The target is a tautomerase cis-CaaD-like domain-containing protein from bacteria, and the binder is a 68-residue miniprotein.

Target sequence: MPLYRCTTPVGTLDDTGRQRIAETITAIHCDLTGAPPTFVHVQFFDGPEPTLHGGIRAGRDATLTDRLIERCVREVGAIAGVEFSMRTTATNASSIFEGGRVFPEPGEEAAWLDAR

Starting binder sequence: RLHYVSAQVGDQRIEVELEDDEEAILYTAAGGRWIPYRVELIKDGDGLRLTIYDADDTVLLVVEIDDD

Here is the predicted structure of the unmutated complex.
């Protein structure tokens, strides 16, 4: 359910770096939320700017979210040797199966949630 | 456009979030180990195809997504 996106320029990470970052993000997420580690998924992309994005369950308090961002930017940045910008989005626990469901565009989250 | 897909690969439930024609390396903690997958979402006519590969680029699963 918790799903993170880590984007770095080509050549920033190798397999070891990606694994360390996935472990680190998962540890941070689990420490702050109590979630099982097997729930955390981390996706890695190539892109021109270092960014992190965390899709987390709706209803988490803003203090938790701020701590998550602060720790991720610090600890993941140290591993990758770059300064990340990071944001989070809130998601509901929605039923998704083979075949998928289109995730809402930014700004359309309320309508998407109502349509579930 | 961003798509969220949950799929079963062997005994593992994996979740991906990709835009049209996007690919990523996905890590998840399955059974206490960190397992990498390569995942891609390709627009194919009036639908989408999610392909999940193992570390050796062997196809593990293909999911066809209706983009109606």
């Amino acid at each position: 359910m918790p799903l993170y996106r880590c984007t770095t320029p080509v050549g920033t990470l190798d397999d070891t770096g990606r694994q360390r970052i996935a472990e680190t993000i998962t540890a941070i997420h689990c420490d702050l939320t109590g979630a099982p580690p097997t729930f955390v998924h981390v996706q890695f992309f190539d892109g021109p700017e270092p960014t992190l994005h965390g899709g987390i369950r709706a209803g988490r308090d803003a203090t938790l979210t701020d701590r998550l961002i602060e720790r991720c930017v610090r600890e993941v940045g140290a591993i990758a040797g770059v300064e990340f910008s990071m944001r989070t989005t809130a998601t509901n626990a929605s039923s998704i199966f083979e075949g998928g469901r289109v995730f809402p565009e930014p700004g359309e989250e309320a309508a998407w949630l109502d349509a579930r | 456009r961003l798509h969220y897909v949950s799929a079963q690969v062997g005994d593992q439930r994996i979740e991906v979030e990709l835009e049209d024609d996007e690919e990523a390396i996905l890590y998840t903690a399955a059974g206490g180990r960190w397992i990498p997958y390569r995942v891609e979402l390709i627009k194919d006519g009036d639908g989408l195809r999610l392909t999940i590969y193992d570390a050796d680029d062997t196809v593990l699963l293909v999911v066809e997504i209706d983009d109606d």

Every structure and every outcome described here is a computer model's opinion of the interface, not a laboratory measurement.

The first variant carries the replacement I14T. I14 lies in the binder's second strand, where its side chain only grazes the target's H41. Threonine keeps a branched shape but is smaller and more polar.

The predicted effect is negative, so the starting design remains the best design so far. T14 still only grazes H41, while the binder shifts in its modelled position and its W34 loses its packing against the target's Q19. The direct contacts at position 14 hardly change, so they do not explain the result; the shift may matter more.

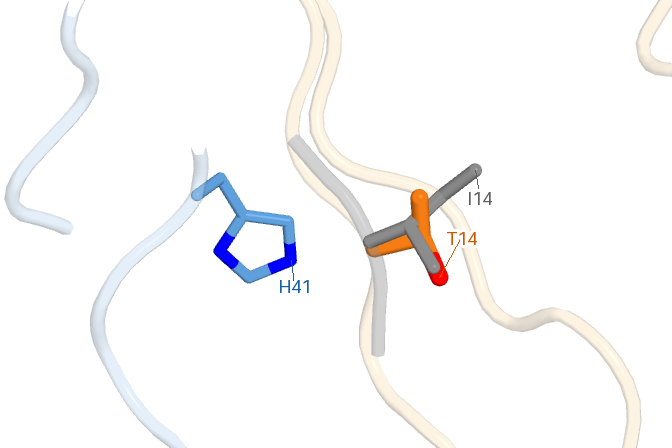
The I14T replacement beside the target's H41, with the old side chain in gray, the new one in orange and the target's residues in blue. Dashes in these pictures mark polar contacts in a single prediction; the text counts only contacts that most of the models share.

The next variant combines three replacements in the binder: L18F, E22V and I65E. L18, in the second strand, packs against the target's F45. E22, in the third strand, forms a salt bridge with the target's R5 and also lies against F45. I65, in the sixth strand, packs against the target's G99.

Computed binding goes down by a large margin, and the best design so far is unchanged. The model finds no dependable placement for this variant, so no new contacts can be read from it. Removing E22's negative charge gives up a partner for R5, which probably does not help, but the three replacements were made together and the loss cannot be divided among them.

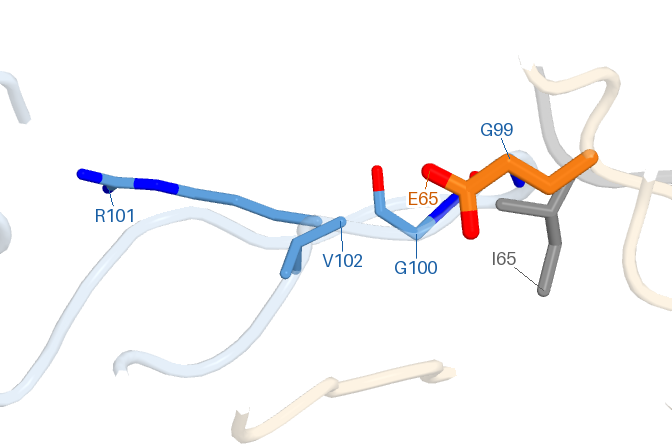
The I65E replacement shown near the target's G99, G100, R101 and V102.

T28H comes next. T28 sits in the binder's third strand and packs against the target's H41. Histidine is larger, and its ring can both stack and hydrogen-bond.

This replacement is predicted to boost binding, a plain gain, and the variant becomes the best design so far. H28 still packs against H41, and its side chain now also hydrogen-bonds to the backbone of the target's T38. The binder's L26 gives up its contact with H41. The likely benefit is the added polar contact, made without losing the packing on H41.

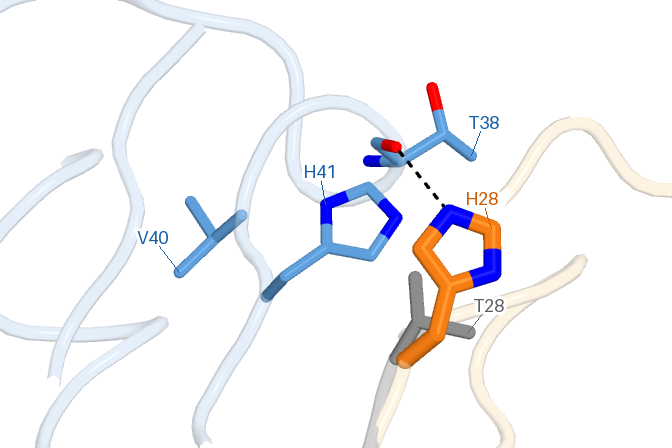
The T28H replacement with the target's T38, V40 and H41.

The variant after that, built on the design with H28, carries D66P. D66 lies near the end of the binder's sixth strand and has no lasting contact with the target. Proline removes its negative charge and stiffens the chain.

Computed binding stays about level, and D66 is kept. P66 just grazes the target's F97, and the binder shifts somewhat. A side chain with so little to do at the interface probably has little to lose.

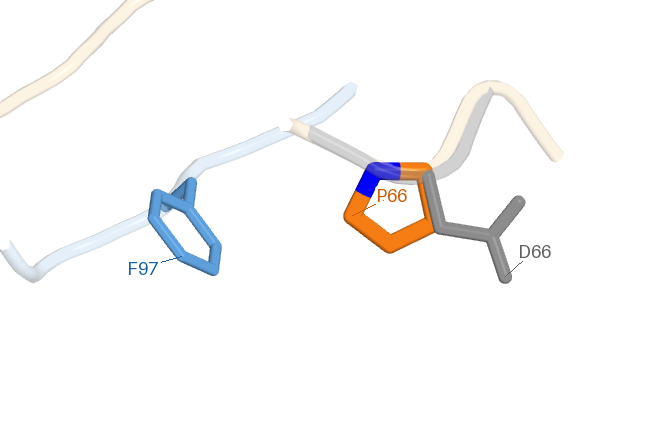
The D66P replacement near the target's F97.

A30H places a histidine two residues along from H28 in the third strand. A30 makes no lasting contact with the target.

The predicted effect is close to nil, and A30 stays. H30 finds no steady partner on the target either, although the binder's position shifts. A larger, more polar side chain seems to gain nothing here because it does not engage the target.

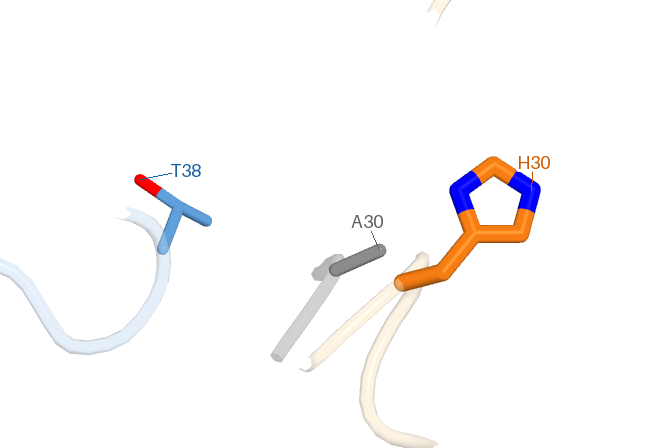
The A30H replacement near the target's T38.

L26K returns to the middle of the third strand. In the best design so far, the binder's L26 packs against the target's Q43. Lysine is long enough to reach polar neighbors, but brings a positive charge.

The replacement is predicted to diminish binding severely, and L26 is retained. K26 does make new contacts: it hydrogen-bonds to the target's H41 and packs against H41 and Q43. Meanwhile the binder shifts and H28 loses its hydrogen bond to the backbone of T38. One plausible reading is that this position favors a greasy side chain, and that a charged one is costly even when it finds a hydrogen bond.

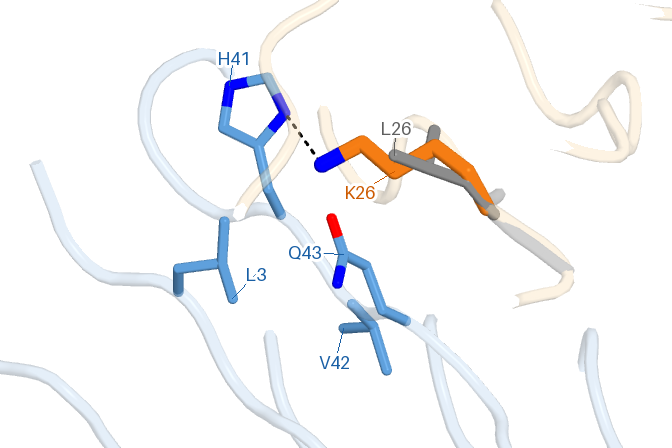
The L26K replacement with the target's L3, H41, V42 and Q43.

Three replacements then arrive together: L2Y, E17L and A29L. L2, in a loop near the binder's start, grazes the target's R5 and F103. E17, in the second strand, packs against the target's L3 and has a salt bridge with R5, while its backbone hydrogen-bonds to R5 and Q43. A29, in the third strand, packs against the target's P37.

Computed binding goes up plainly, and all three replacements are carried forward in the new best design so far. Y2 packs against R5 and H53 and hydrogen-bonds to R87. L17 gives up the salt bridge but packs against both L3 and R5, with its backbone hydrogen bonds intact. L29 still packs against P37. Elsewhere, the binder's Y4 gains contact with T91 and L26 regains H41, while E15 loses its packing on M1. Extra aromatic and greasy surface may account for the gain, though the trio does not reveal which replacement matters most.

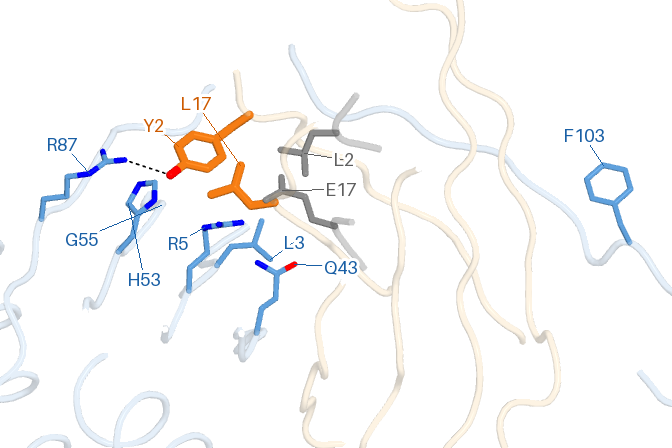
The L2Y and E17L replacements with the target's L3, R5, Q43, H53, G55, R87 and F103.

Y4E addresses the binder's first strand. Y4 packs against the target's M1, L3, T91 and I96. Glutamate is smaller, carries a negative charge and has no ring.

The predicted effect is negative, and Y4 stays in the best design so far. E4 keeps only its packing on L3. Nearby, the binder's E15 exchanges its hydrogen bond to the backbone of M1 for packing on that residue, and I65 loses F97. A negative charge is probably a poor match for a patch that includes M1, L3 and I96.

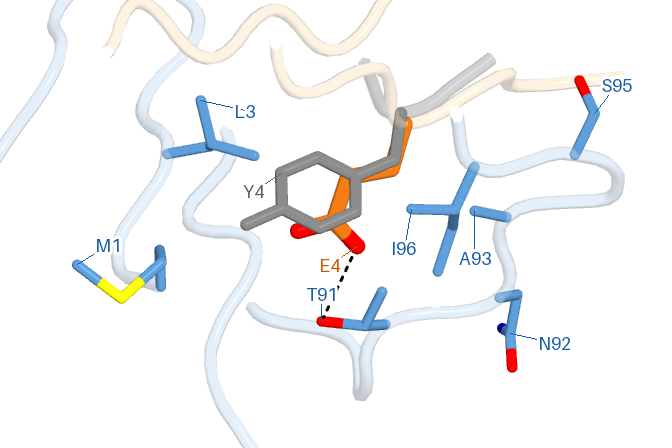
The Y4E replacement among the target's M1, L3, T91, N92, A93, S95 and I96.

E22D is a subtle change, shortening an acidic side chain by one carbon while keeping its charge. In the third strand, the binder's E22 forms a salt bridge with the target's R5 and packs against F45.

Even so, the variant is predicted to bind less well, and E22 is kept. D22 still packs against F45 but no longer forms the salt bridge. The binder also shifts, with Y2 losing H53 and Y4 losing L3 and T91. The shorter side chain probably falls short of R5, so charge alone is not enough.

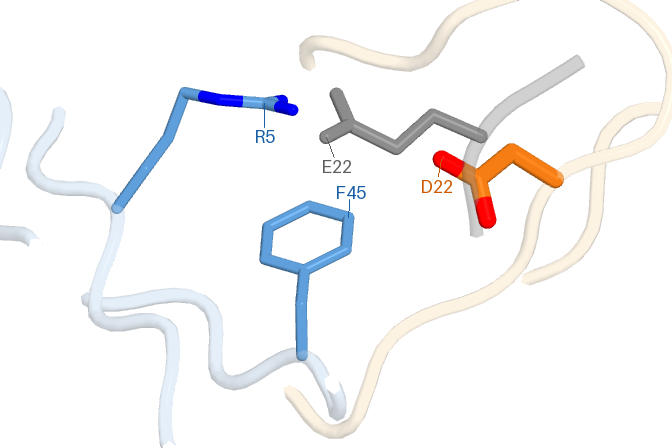
The E22D replacement with the target's R5 and F45.

E19Q removes a negative charge while keeping nearly the same size. The binder's E19 sits in a loop and only grazes the target's R5.

Computed binding is essentially unchanged, and E19 remains. Q19 grazes R5 in much the same way, while the binder's I65 loses its packing on F97. The charge at position 19 probably counts for little because the side chain never engages R5 firmly.

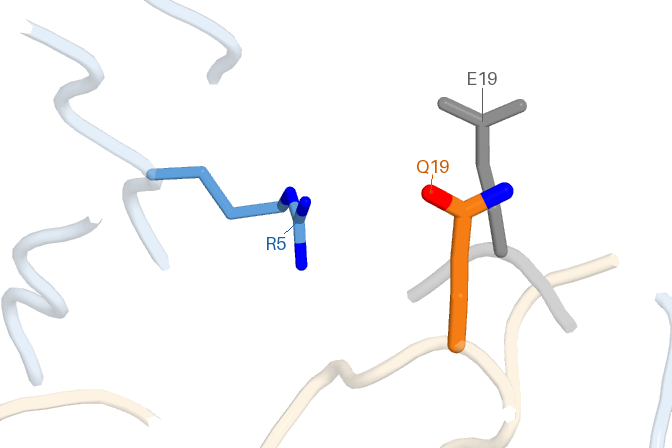
The E19Q replacement near the target's R5.

The following variant joins E15K, E22D and Y27V. The binder's E15 hydrogen-bonds through its side chain to the backbone of the target's M1, packs against L3 and H41, and has a backbone hydrogen bond to H41. E22 has its salt bridge with R5 and its packing on F45. Y27, in the third strand, packs against R18, Q19, A22 and F44, hydrogen-bonds through its side chain to the backbone of D15, and pairs backbone to backbone with V42.

The combination is predicted to diminish binding severely, and none of it is carried forward. K15 packs against M1 and H41 but lacks the side-chain hydrogen bond. D22 merely grazes F45, without the salt bridge. V27 keeps A22, F44 and the backbone pairing, but loses the rest. E22D was already unfavorable by itself; the additional harm may come from E15K, Y27V or both, and this variant cannot separate them.

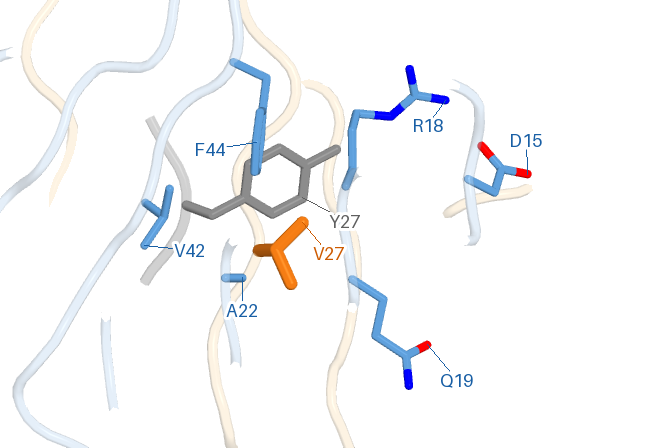
The Y27V replacement with the target's D15, R18, Q19, A22, V42 and F44.

L26N tests an uncharged polar side chain in the third strand. The binder's L26 now packs against both H41 and Q43 of the target.

The predicted effect is strongly negative, and L26 stays. N26 hydrogen-bonds to Q43 and packs against it, but loses H41. The binder shifts, and although H28 gains a hydrogen bond to H41, Y2 loses H53 and Y4 loses T91. As with lysine, a new hydrogen bond does not appear to repay the loss of leucine's greasy surface.

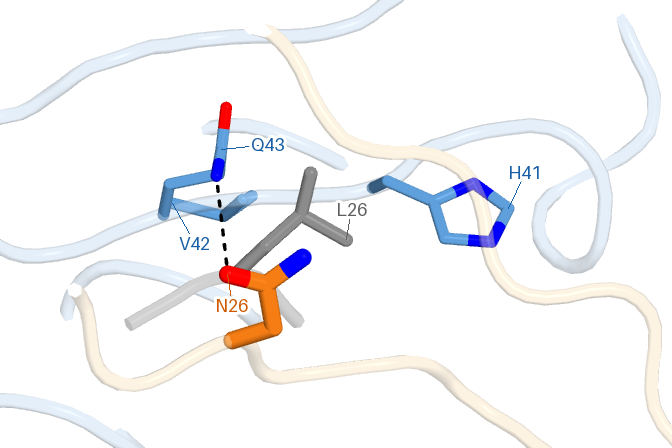
The L26N replacement with the target's H41, V42 and Q43.

Y27P examines Y27 by itself. Its ring packs against the target's R18, Q19, A22 and F44, its side chain hydrogen-bonds to the backbone of D15, and its backbone pairs with V42.

Computed binding falls heavily, and Y27 is kept. P27 retains only its packing on F44. Other contacts go too: E15's backbone hydrogen bond to H41, H28's hydrogen bond to the backbone of T38, and W34's packing on T26. Proline generally suits the middle of a strand badly, and it also lacks tyrosine's ring and hydroxyl, so the drop probably reflects more than the side chain alone.

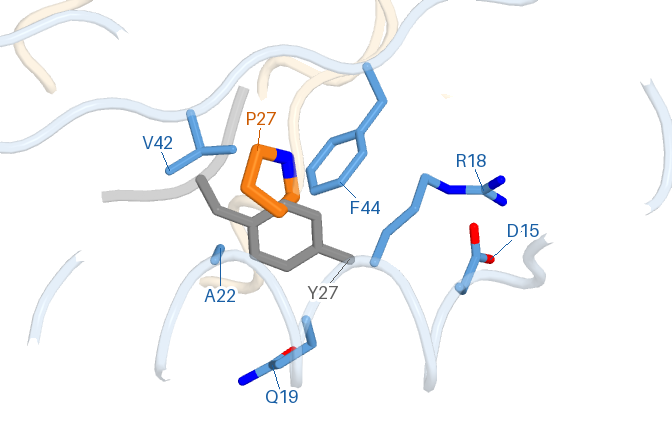
The Y27P replacement with the target's D15, R18, Q19, A22, V42 and F44.

L17M exchanges one greasy side chain for another in the second strand. The binder's L17 packs against the target's L3 and R5, while its backbone hydrogen-bonds to R5 and Q43.

The model sees almost no difference, and L17 remains. M17 keeps all of those contacts and adds packing on H53 and G55. Both side chains are hydrophobic and similar in size, which likely explains why they are interchangeable here; the added contacts bring no clear gain.

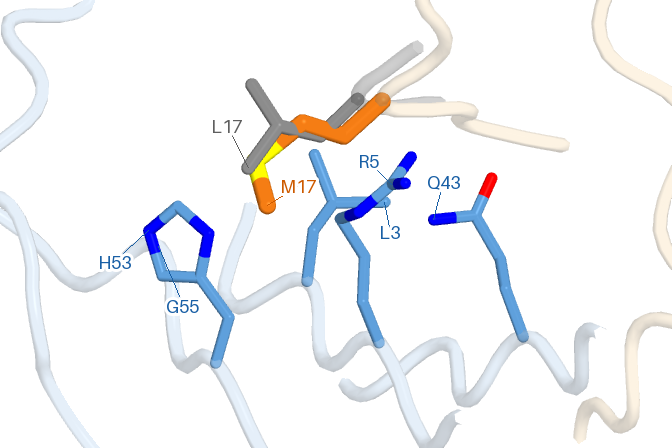
The L17M replacement with the target's L3, R5, Q43, H53 and G55.

V63P falls in the binder's sixth strand, where V63 packs against the target's F97.

This variant is predicted to bind less well, and V63 is retained. P63 has no lasting contact with the target, and the binder's Y4 loses T91. The likely cause is the loss of packing on F97, perhaps made worse by proline's poor fit within a strand.

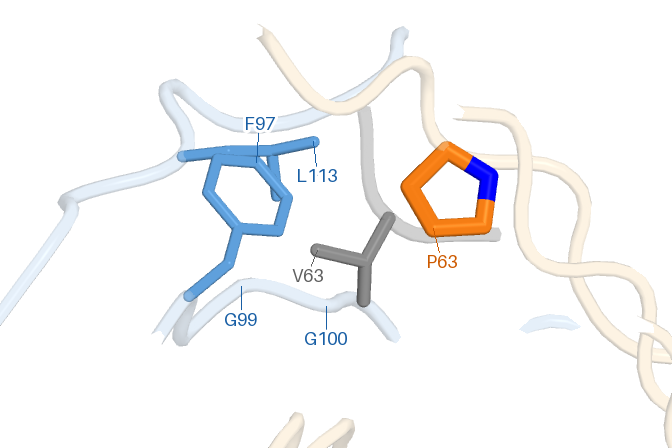
The V63P replacement near the target's F97, G99, G100 and L113.

Y4A returns to the first strand with a small, uncharged side chain. Y4 packs against the target's M1, L3, T91 and I96.

Despite the large cut in size, computed binding holds about steady, and Y4 is kept. A4 only grazes L3, T91, N92, S95 and I96. Elsewhere, the binder's V59 begins to pack on F103 and L60 forms a backbone pairing with it, which may offset the loss. Set beside Y4E, this suggests that the negative charge, more than the missing ring, is the problem at position 4.

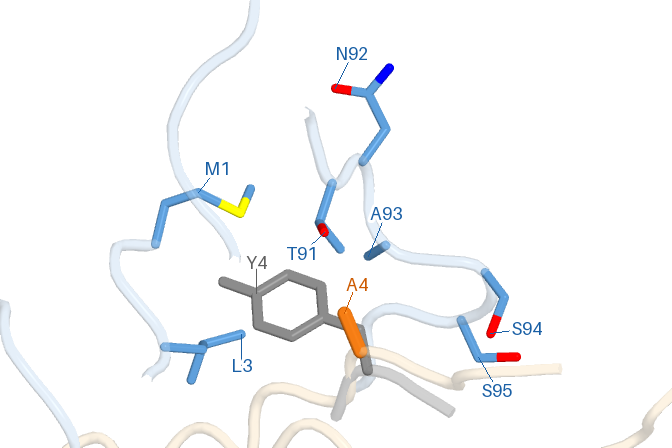
The Y4A replacement with the target's M1, L3, T91, N92, A93, S94 and S95.

I25M replaces a branched greasy side chain in the third strand with a flexible one. The binder's I25 packs against the target's R18 and pairs backbone to backbone with F44.

The predicted change is negligible, and I25 stays. M25 keeps the backbone pairing but loses the packing on R18. Neighboring Y27 now hydrogen-bonds to the side chains of D15 and R18 instead of the backbone of D15. That exchange may balance the lost packing.

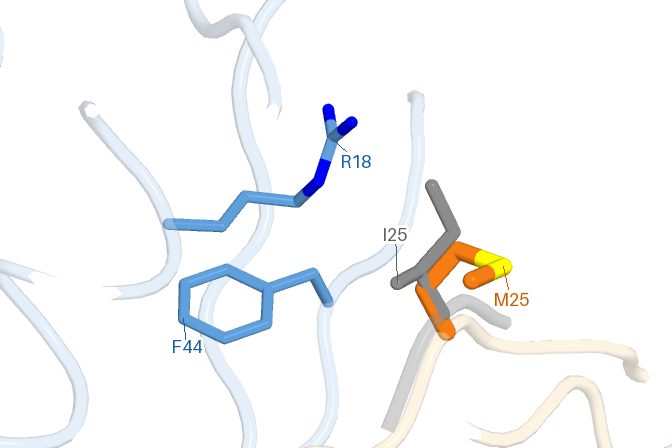
The I25M replacement with the target's R18 and F44.

E15V tests position 15 by itself. The binder's E15 hydrogen-bonds through its side chain to the backbone of the target's M1, packs against L3 and H41, and has a backbone hydrogen bond to H41.

The replacement is predicted to diminish binding severely, so E15 stays. V15 packs against M1, L3 and H41 and keeps the backbone hydrogen bond, but the one through the side chain is gone and the binder shifts. Since packing survives, the lost polar contact is the likelier reason.

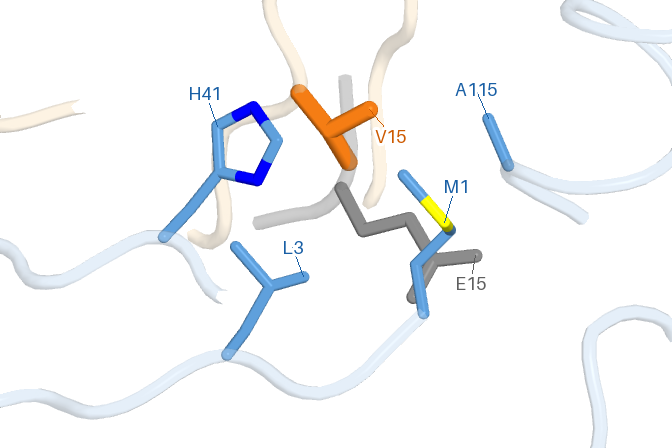
The E15V replacement with the target's M1, L3, H41 and A115.

The overall best is therefore the design carrying T28H, L2Y, E17L and A29L, with predicted binding far better than that of the starting design.

Final binder sequence: RYHYVSAQVGDQRIEVLLEDDEEAILYHLAGGRWIPYRVELIKDGDGLRLTIYDADDTVLLVVEIDDD

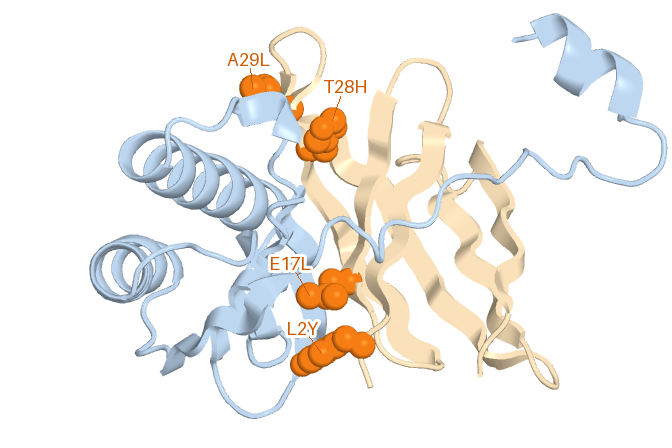
The whole final complex, with the target in pale blue, the binder in pale orange and the side chains that differ from the start as orange spheres.

Taken together, the predictions favor a binder whose second and third strands match the target closely. Position 26 wants a greasy side chain against H41 and Q43; both polar replacements there fare very badly, even with new hydrogen bonds. Position 27 favors tyrosine, which joins broad packing to a hydrogen bond with D15's backbone; proline is strongly disfavored, while the case against valine is clouded by its companions. Position 22 wants glutamate, long enough to reach R5, and position 15 favors glutamate for its hydrogen bond to M1's backbone. Histidine suits position 28, beside T38 and H41.

Leucine or methionine serves at position 17, and isoleucine or methionine at 25. Position 4 tolerates tyrosine or alanine but not a negative charge. Tyrosine at 2 and leucine at 29 belong to a favorable trio, so their separate worth is unproven. W34 packs against Q19, A22, E23 and T26, but was never varied. Valine is preferred to proline at 63, while positions 19, 30 and 66 seem to matter little in the changes tried. Above all, the predictions advise against placing polar groups at position 26, shortening the acid that meets R5, or putting proline into the strands at 27 and 63.